User: The target is the copper chaperone CopZ from Flavobacteriaceae.

Target sequence: MIKLKVLTIFSTILVTFSMFSQDKNKNASFKVQGNCSMCESRIEKAAIKTKGVKFASWNSNTKTFEMIFNENMCTIADVKKAIVKAGHDVDSLSADIKVYEKLPPCCQYRDPKSMEMDHH

Starting minibinder: SPEIQALIAAIREILEALLAQAQNVRDDVTEDSPKIVERIEKTLAEIEELMGEEGIHNAILNALIKNLKYLIEEAKEKIANQ

In silico complex, binder last:
């Protein structure tokens, strides 16, 4: 039964995981430039690799990045810097041209023609 | 459906717990870390199988699974570099 299988999974997790301190989590949202699913992965990986980021999601249609993070471990600025370092412009922060130019052509969001490659 | 919504909520809680555990492994590699990562991967595989069987398509769950896979990848790198 599906419900029994879920209960088994849940019970196994409770037995094997200690509930650690429930730190206060904050939500943040900001725009990140990018075109495609490859951009989505790059942006989200950069964010999640920042210690303190608990969840990261970027929507290519709205250009909206959302995260949940522990403000005692990182700041919004830390995450913005990580994303910019990965090659993606964030608000008024621009990625270094040498990093940006190494992005796949379909991810070169500063060039209007790159969106024609993405096909949406 | 109330039953599918309850299943989605349960899966979400499980994925969030797995994310937290994967973050702990990444941040503090121990002799038990490979076993813990293996258990996380097994549980994730069971979740993905259940979602496929039920035809569950949920943006939040998919995002949590992507995040978990990123963390598993990073944890394995940390273990390998130990």
């Amino acid at each position: 039964m599906i419900k029994l299988k879920v209960l088994t999974i849940f019970s196994t997790i409770l037995v094997t995981f200690s509930m650690f301190s429930q730190d206060k989590n904050k939500n943040a949202s900001f725009k990140v430039q990018g075109n495609c699913s490859m951009c989505e992965s790059r942006i989200e990986k950069a964010a999640i690799k920042t210690k303190g980021v608990k969840f990261a999601s970027w929507n290519s249609n709205t250009k909206t990045f959302e995260m949940i993070f522990n403000e005692n471990m990182c700041t919004i600025a830390d995450v913005k810097k990580a994303i910019v370092k990965a090659g993606h412009d964030v608000d008024s922060l621009s990625a270094d041209i040498k990093v940006y130019e190494k992005l796949p052509p379909c991810c070169q969001y500063r060039d209007p023609k790159s969106m024609e490659m993405d096909h949406h | 459906s109330p039953e599918i919504q309850a299943l989605i909520a349960a899966i979400r809680e499980i994925l969030e717990a797995l994310l937290a555990q994967a973050q702990n492994v990444r941040d503090d590699v121990t002799e038990d870390s490979p076993k813990i990562v293996e258990r996380i991967e097994k549980t994730l595989a069971e979740i993905e199988e259940l979602m496929g069987e039920e035809g569950i398509h949920n943006a939040i769950l998919n995002a949590l699974i992507k995040n978990l896979k990123y963390l598993i990848e990073e944890a394995k790198e940390k273990i390998a570099n130990q």

Advisor: Every structure and every effect on binding described here is computed rather than measured.

User: What happens when the binder takes Asn67→Lys, Leu71→Ile and Glu74→Ser together?

Advisor: All three sit in helix 3. Asn67 hydrogen-bonds to the backbone of target Ala56 and touches Phe55, while Leu71 and Glu74 rest against target Ile48 and Lys49, respectively. The set is predicted to impair binding severely, so the starting sequence remains the working design. The variant has no reliable pose. Losing the backbone bond may matter, but this step cannot separate the mutations.

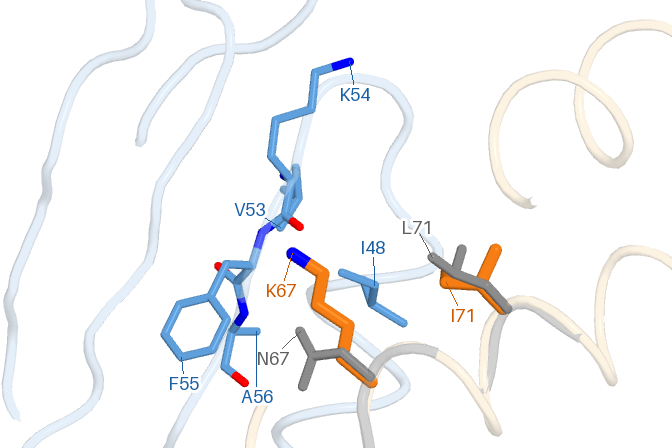
Asn67→Lys and Leu71→Ile overlaid on the earlier pose near target Ile48, Phe55 and Ala56, with old side chains gray, new ones orange and target residues blue. Each close-up shows one of several predicted models, with close polar atoms joined by dashes; the discussion ignores those that don't recur across predictions.

User: What about Glu13→Ile in binder helix 1?

Advisor: Glu13 has no lasting contact with the target. Predicted binding is about the same, and the mutation is not kept. Isoleucine finds no partner either, and contacts from binder Ala17 to target Phe17 and binder Thr43 to target Ile13 disappear at little apparent cost.

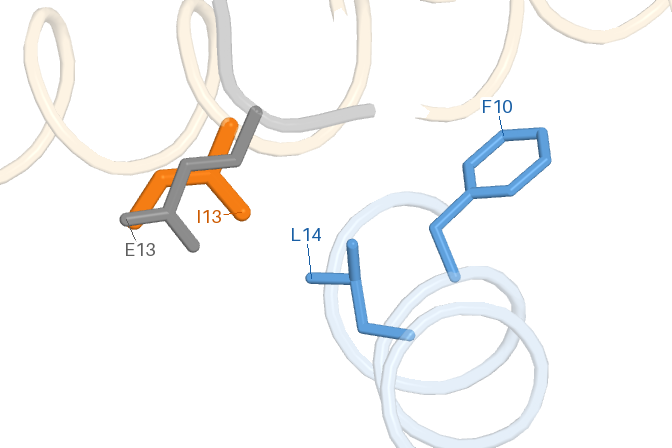
Glu13→Ile, with target Phe10 and Leu14.

User: And Asn58→Ser?

Advisor: Asn58 lies in a binder loop, away from the target. The prediction hardly moves, so asparagine stays. Serine is also out of reach, which probably explains the indifference.

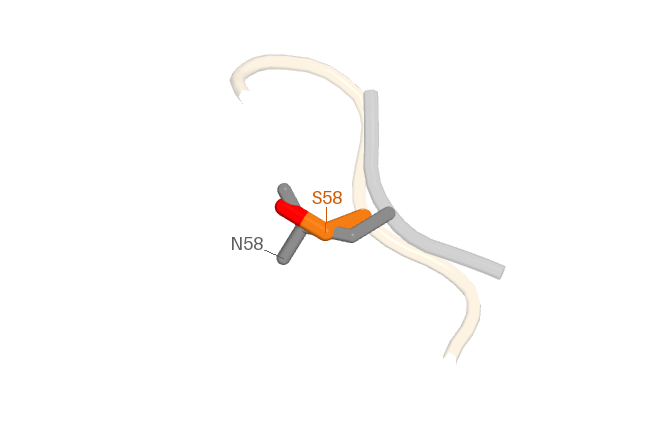
Asn58→Ser, with no target residue near enough to show.

User: How does Leu50→Thr fare?

Advisor: Leu50, in binder helix 2, only grazes target Ile2 and Val6. This step leaves predicted binding essentially unchanged and is set aside. The smaller, more polar threonine grazes the same pair, though binder Thr43 loses target Ile13. Such marginal packing seems to contribute little.

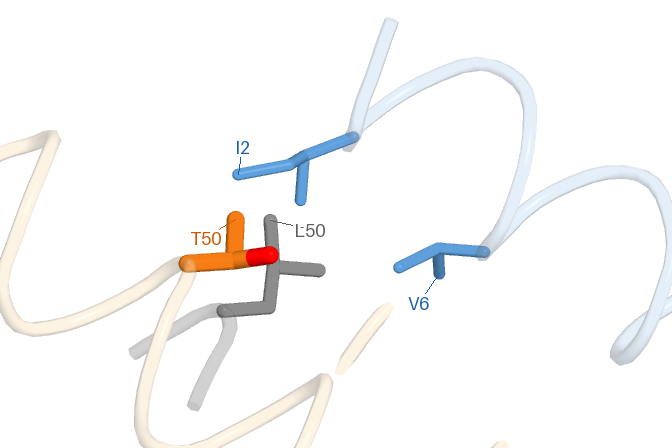
Leu50→Thr, with target Ile2 and Val6.

User: Suppose Ile14→Val, Leu50→Glu and Tyr70→Phe come together.

Advisor: Besides Leu50's light contact, binder Ile14 in helix 1 nestles against target Ile9, Phe10 and Ile13. Binder Tyr70 in helix 3 lies along target Glu44, Lys45 and Ile48, hydrogen-bonding to Glu44. The combination is predicted to impair binding greatly and is dropped. No dependable pose emerges. A smaller hydrophobic side chain, a charge near nonpolar residues and a missing hydroxyl could each contribute.

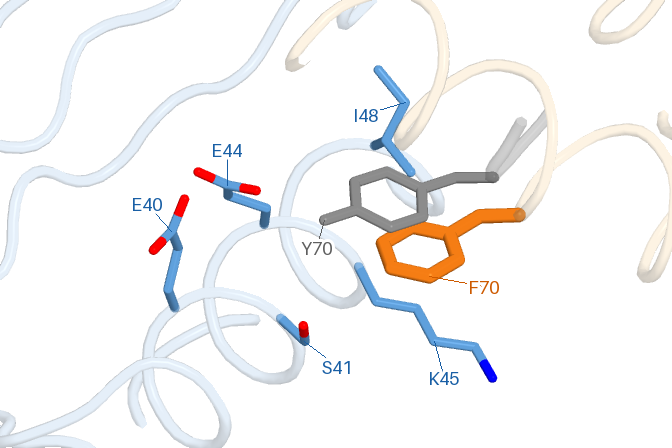
Tyr70→Phe, with target Glu44, Lys45 and Ile48.

User: What does Tyr70→Lys do alone?

Advisor: It replaces both the ring that covers target Glu44, Lys45 and Ile48 and the hydroxyl that bonds to Glu44. Binding is predicted to be heavily impaired, so tyrosine stays. The variant cannot be placed with confidence. Lysine could in principle pair with glutamate, but its flexible chain probably cannot replace a broad ring with a well-positioned polar tip.

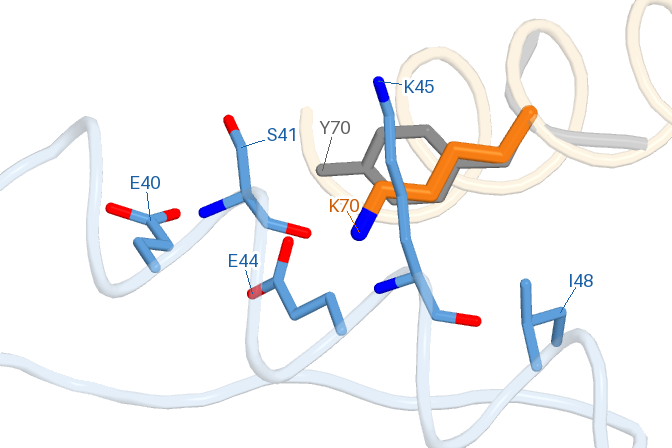
Tyr70→Lys overlaid on the earlier pose, with target Glu44, Lys45 and Ile48.

User: What about Arg39→Lys?

Advisor: Arg39, in binder helix 2, leans on target Thr16. The mutation is predicted to impair binding and is not kept. Lysine retains the charge but makes no consistent contact, suggesting that arginine's reach or flat end group matters here.

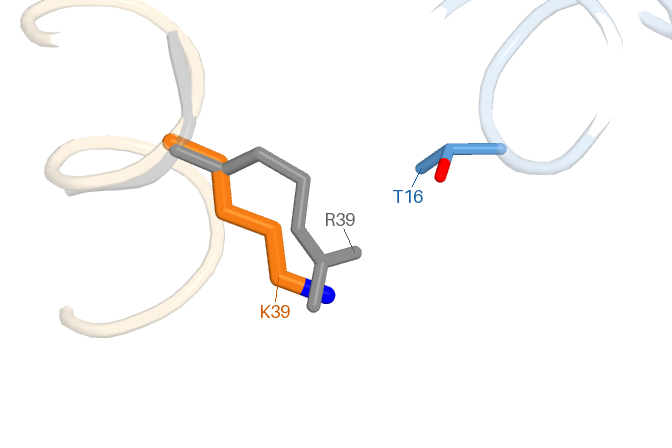
Arg39→Lys, with target Thr16.

User: And Ala63→Gln?

Advisor: Ala63, in binder helix 3, touches target Phe55. This mutation is predicted to improve binding, and it enters the working design. Glutamine lies against target Phe55 and Ser57 and hydrogen-bonds to Glu44 and the Ala56 backbone. Its amide thus bridges a target helix and strand, which likely outweighs the lost contacts of binder Gln23 with target Lys54 and binder Asn67 with target Phe55.

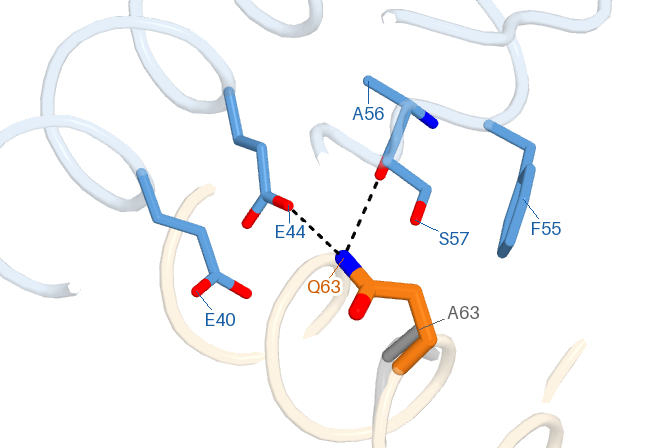
Ala63→Gln, with target Glu44, Phe55, Ala56 and Ser57.

User: What follows from Gln21→Asp?

Advisor: Gln21, in binder helix 1, rests on target Phe17. No real change in binding is predicted, and glutamine remains. The shorter aspartate merely brushes target Thr16, so the Phe17 contact appears dispensable.

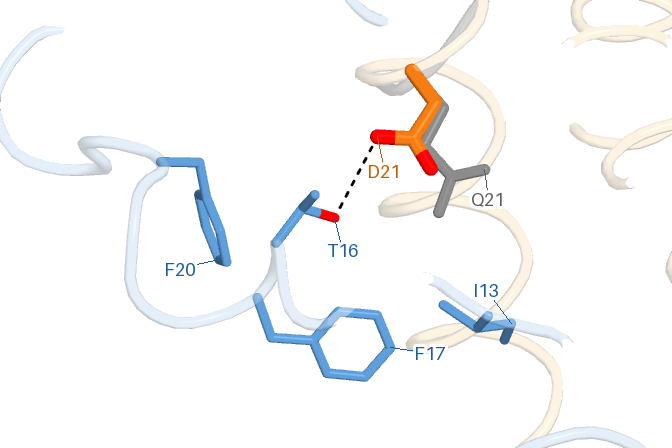
Gln21→Asp, with target Ile13, Thr16, Phe17 and Phe20.

User: How about Asn67→Met?

Advisor: In the working design, Asn67 touches target Ile48 and bonds to the Ala56 backbone. Methionine is predicted to impair binding sharply and is rejected. It fits against target Glu44, Ile48 and Ala56, but the backbone bond is gone. Binder Tyr70 also loses its bond to target Glu44, and binder Leu18 its contact with target Ile13. Nonpolar packing apparently cannot make up for these losses.

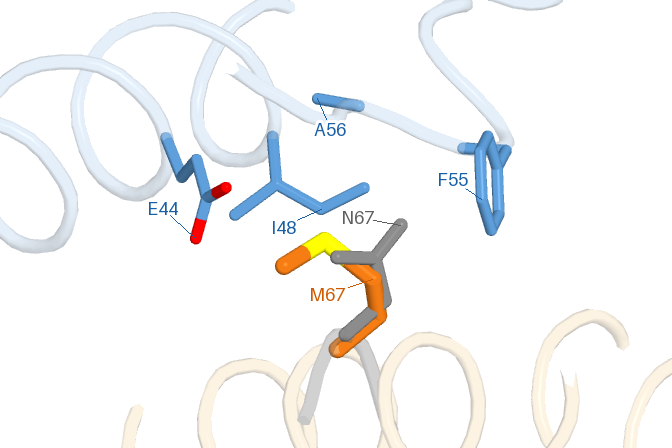
Asn67→Met, with target Glu44, Ile48, Phe55 and Ala56.

User: And Asn67→Ser?

Advisor: The same contacts with target Ile48 and Ala56 are involved. This too is predicted to impair binding greatly, so Asn67 stays. There is no trustworthy pose to inspect, but serine may be too short to reach the target backbone. The position seems to need asparagine's particular length and amide.

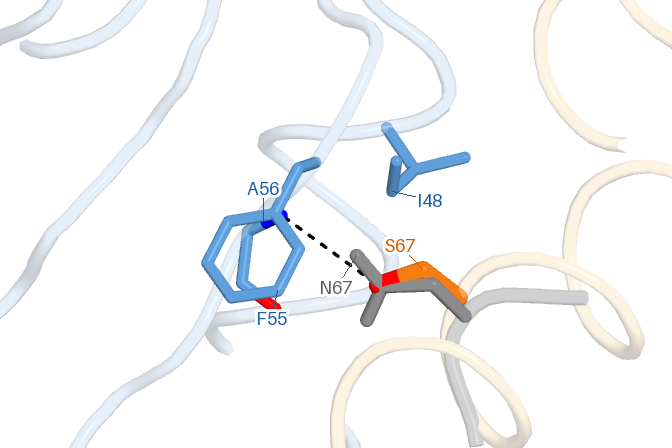
Asn67→Ser, with target Ile48, Phe55 and Ala56.

User: What does Leu19→Ile do?

Advisor: Leu19, in binder helix 1, has no stable target contact. Binding is predicted to improve, and Ile19 is carried forward. It meets target Ile48, and nearby contacts shift. Binder Gln23 bonds to the target's Thr50 backbone, binder Asn24 bonds to target Lys51, and binder Arg26 touches target Lys49, while binder Asp27 leaves Lys51. Branching closer to the backbone may seat this helix better against the target loop.

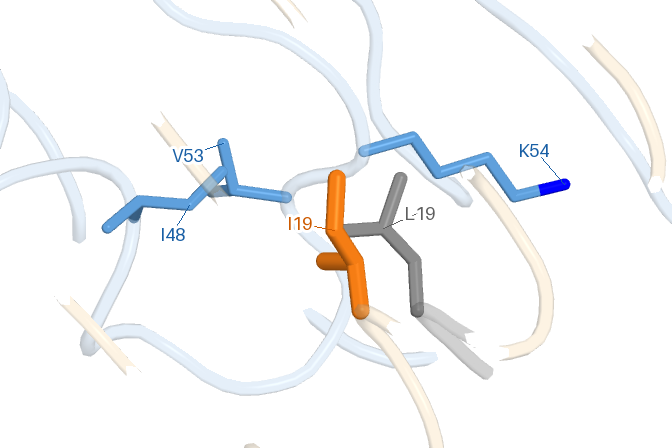
Leu19→Ile, with target Ile48, Val53 and Lys54.

User: What about Glu16→Ile?

Advisor: Glu16, also in binder helix 1, makes no persistent contact. The step is predicted to be neutral and is not adopted. Isoleucine does reach target Lys54, so an added contact need not bring a benefit.

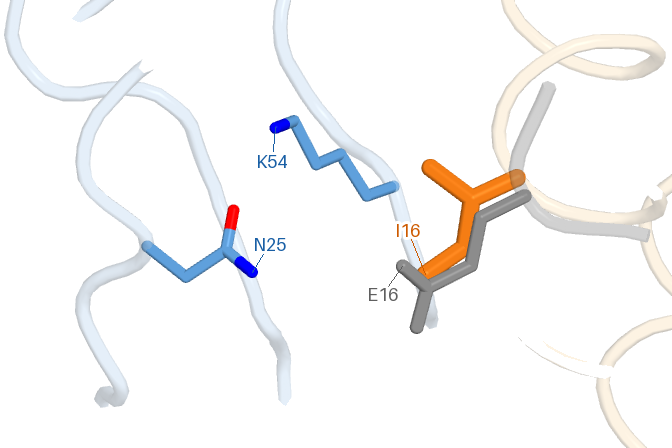
Glu16→Ile, with target Asn25 and Lys54.

User: How do Ile14→Thr, Arg26→Leu and Asp27→Glu fare together?

Advisor: Along binder helix 1, Ile14 contacts target Ile9, Phe10 and Ile13, Arg26 rests on target Lys49, and Asp27 skims target Lys51. The trio is predicted to improve binding, and all three join the working design. Thr14 keeps target Ile9 and Ile13, Leu26 only brushes Lys49, and Glu27 lies against Lys51 in a salt bridge. Binder Glu74 also gains packing and a salt bridge with target Lys45. Better charge pairing is a plausible reason, but no single mutation can be credited.

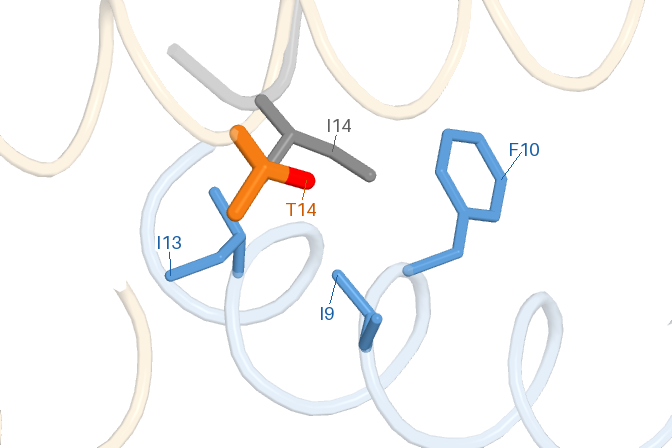
Ile14→Thr, with target Ile9, Phe10 and Ile13.

User: And Arg12→Asp?

Advisor: Arg12, in binder helix 1, scarcely reaches target Ile68. Predicted binding holds level, and arginine stays. Aspartate makes no lasting contact, so this position is probably too peripheral for its charge to matter.

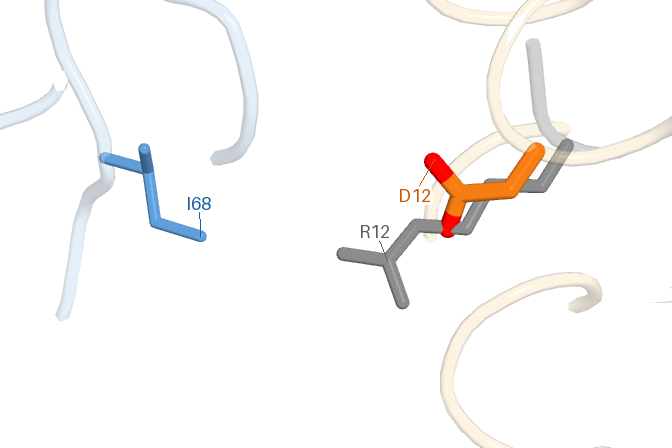
Arg12→Asp, with target Ile68.

User: What happens with Glu73→Arg?

Advisor: Glu73, in binder helix 3, forms a salt bridge with target Lys45. The reversal makes little predicted difference and is not kept. Arginine has no regular partner, so the bridge is lost. Binder Glu74, which also pairs with Lys45, may make it redundant.

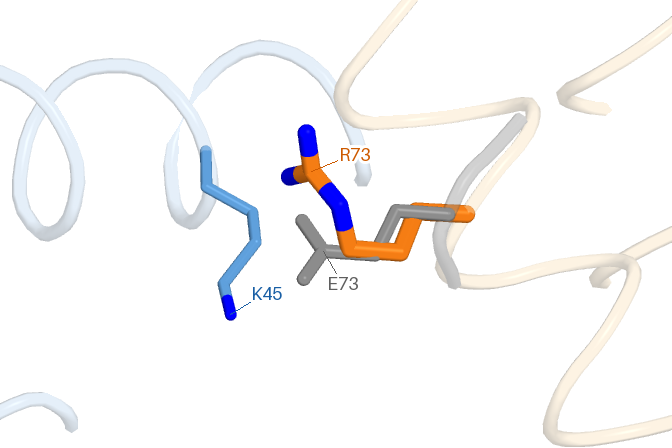
Glu73→Arg, with target Lys45.

User: What about Ile19→Trp, Glu53→Lys and Leu64→Met together?

Advisor: Binder Ile19 touches target Ile48, Glu53 in helix 2 pairs with target Lys5, and Leu64 in helix 3 sits on target Phe55. This step is predicted to impair binding, so the working design stands. Trp19 moves onto target Gly52, Val53 and Lys54 and bonds to the Val53 backbone, Lys53 loses the salt bridge, and Met64 keeps Phe55. Binder Gln23 loses its bonds to the target backbone at Thr50 and Val53, and binder Asn24 its bond to target Lys51. The bulky ring may disturb these loop contacts, though the other mutations could also be responsible.

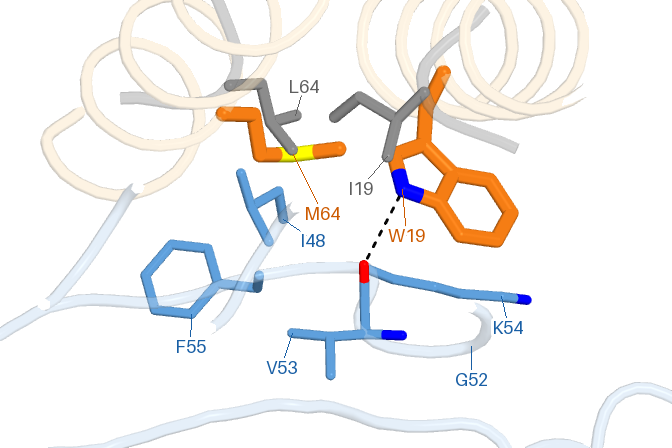
Ile19→Trp and Leu64→Met, with target Ile48, Gly52, Val53, Lys54 and Phe55.

User: And Glu54→Val?

Advisor: Glu54, in binder helix 2, touches target Ile2. Binding is predicted to stay much the same, and glutamate remains. The shorter valine loses that contact, which seems to carry little weight.

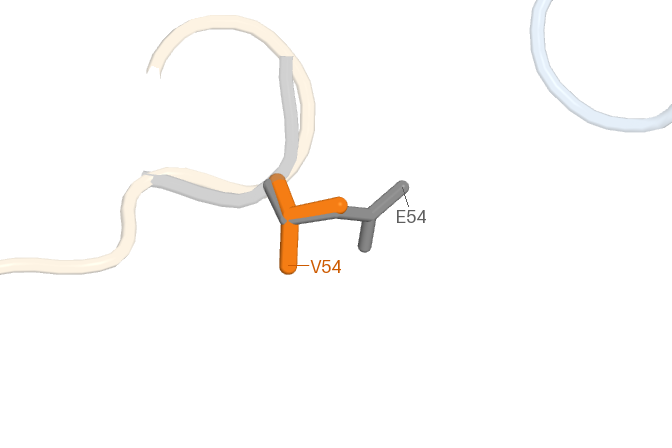
Glu54→Val, with the earlier binder overlaid on the new pose and no target residue near enough to show.

User: Which design comes out best overall?

Advisor: The one carrying Ile14→Thr, Leu19→Ile, Arg26→Leu, Asp27→Glu and Ala63→Gln, which is predicted to bind far better than the starting sequence.

Its sequence is: SPEIQALIAAIRETLEALIAQAQNVLEDVTEDSPKIVERIEKTLAEIEELMGEEGIHNAILNQLIKNLKYLIEEAKEKIANQ

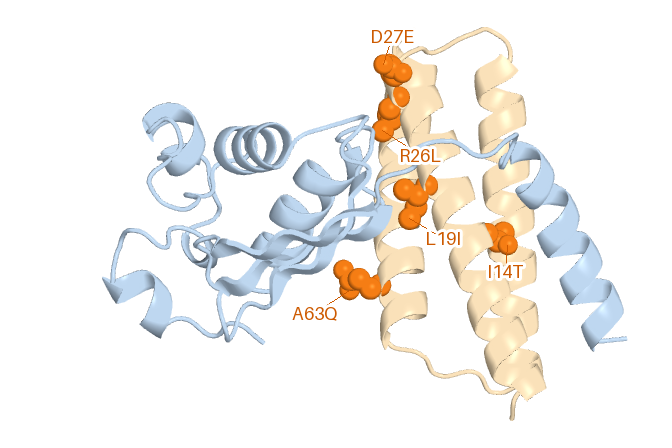
The whole final complex, with the target pale blue, the binder pale orange and side chains that differ from the start as orange spheres.

User: So what does this target want from a binder?

Advisor: The predictions favor a binder whose helix 3 combines packing with well-placed hydrogen bonds around target Glu44, Ile48, Phe55 and Ala56. That means a long amide at Gln63, a shorter amide at Asn67 and a hydroxyl-bearing ring at Tyr70, alongside nonpolar Leu64 and Leu71.

On binder helix 1, they favor a compact, branched Ile19 against target Ile48, with polar Gln23 and Asn24 bonding to the adjacent target loop. On helix 2, they prefer arginine to lysine at position 39. The best design also pairs charges: binder Glu27 with target Lys51, binder Glu53 with target Lys5, binder Glu74 with target Lys45 and Lys49, and binder Lys66 with target Glu40 and Glu44. None of these pairs is tested alone.

The predictions argue most strongly against replacing the binder's Asn67 or trading Tyr70 for a flexible, charged side chain, and more tentatively against bulk at position 19. Single mutations at binder positions 12, 13, 16, 21, 50, 54, 58 and 73 make little predicted difference.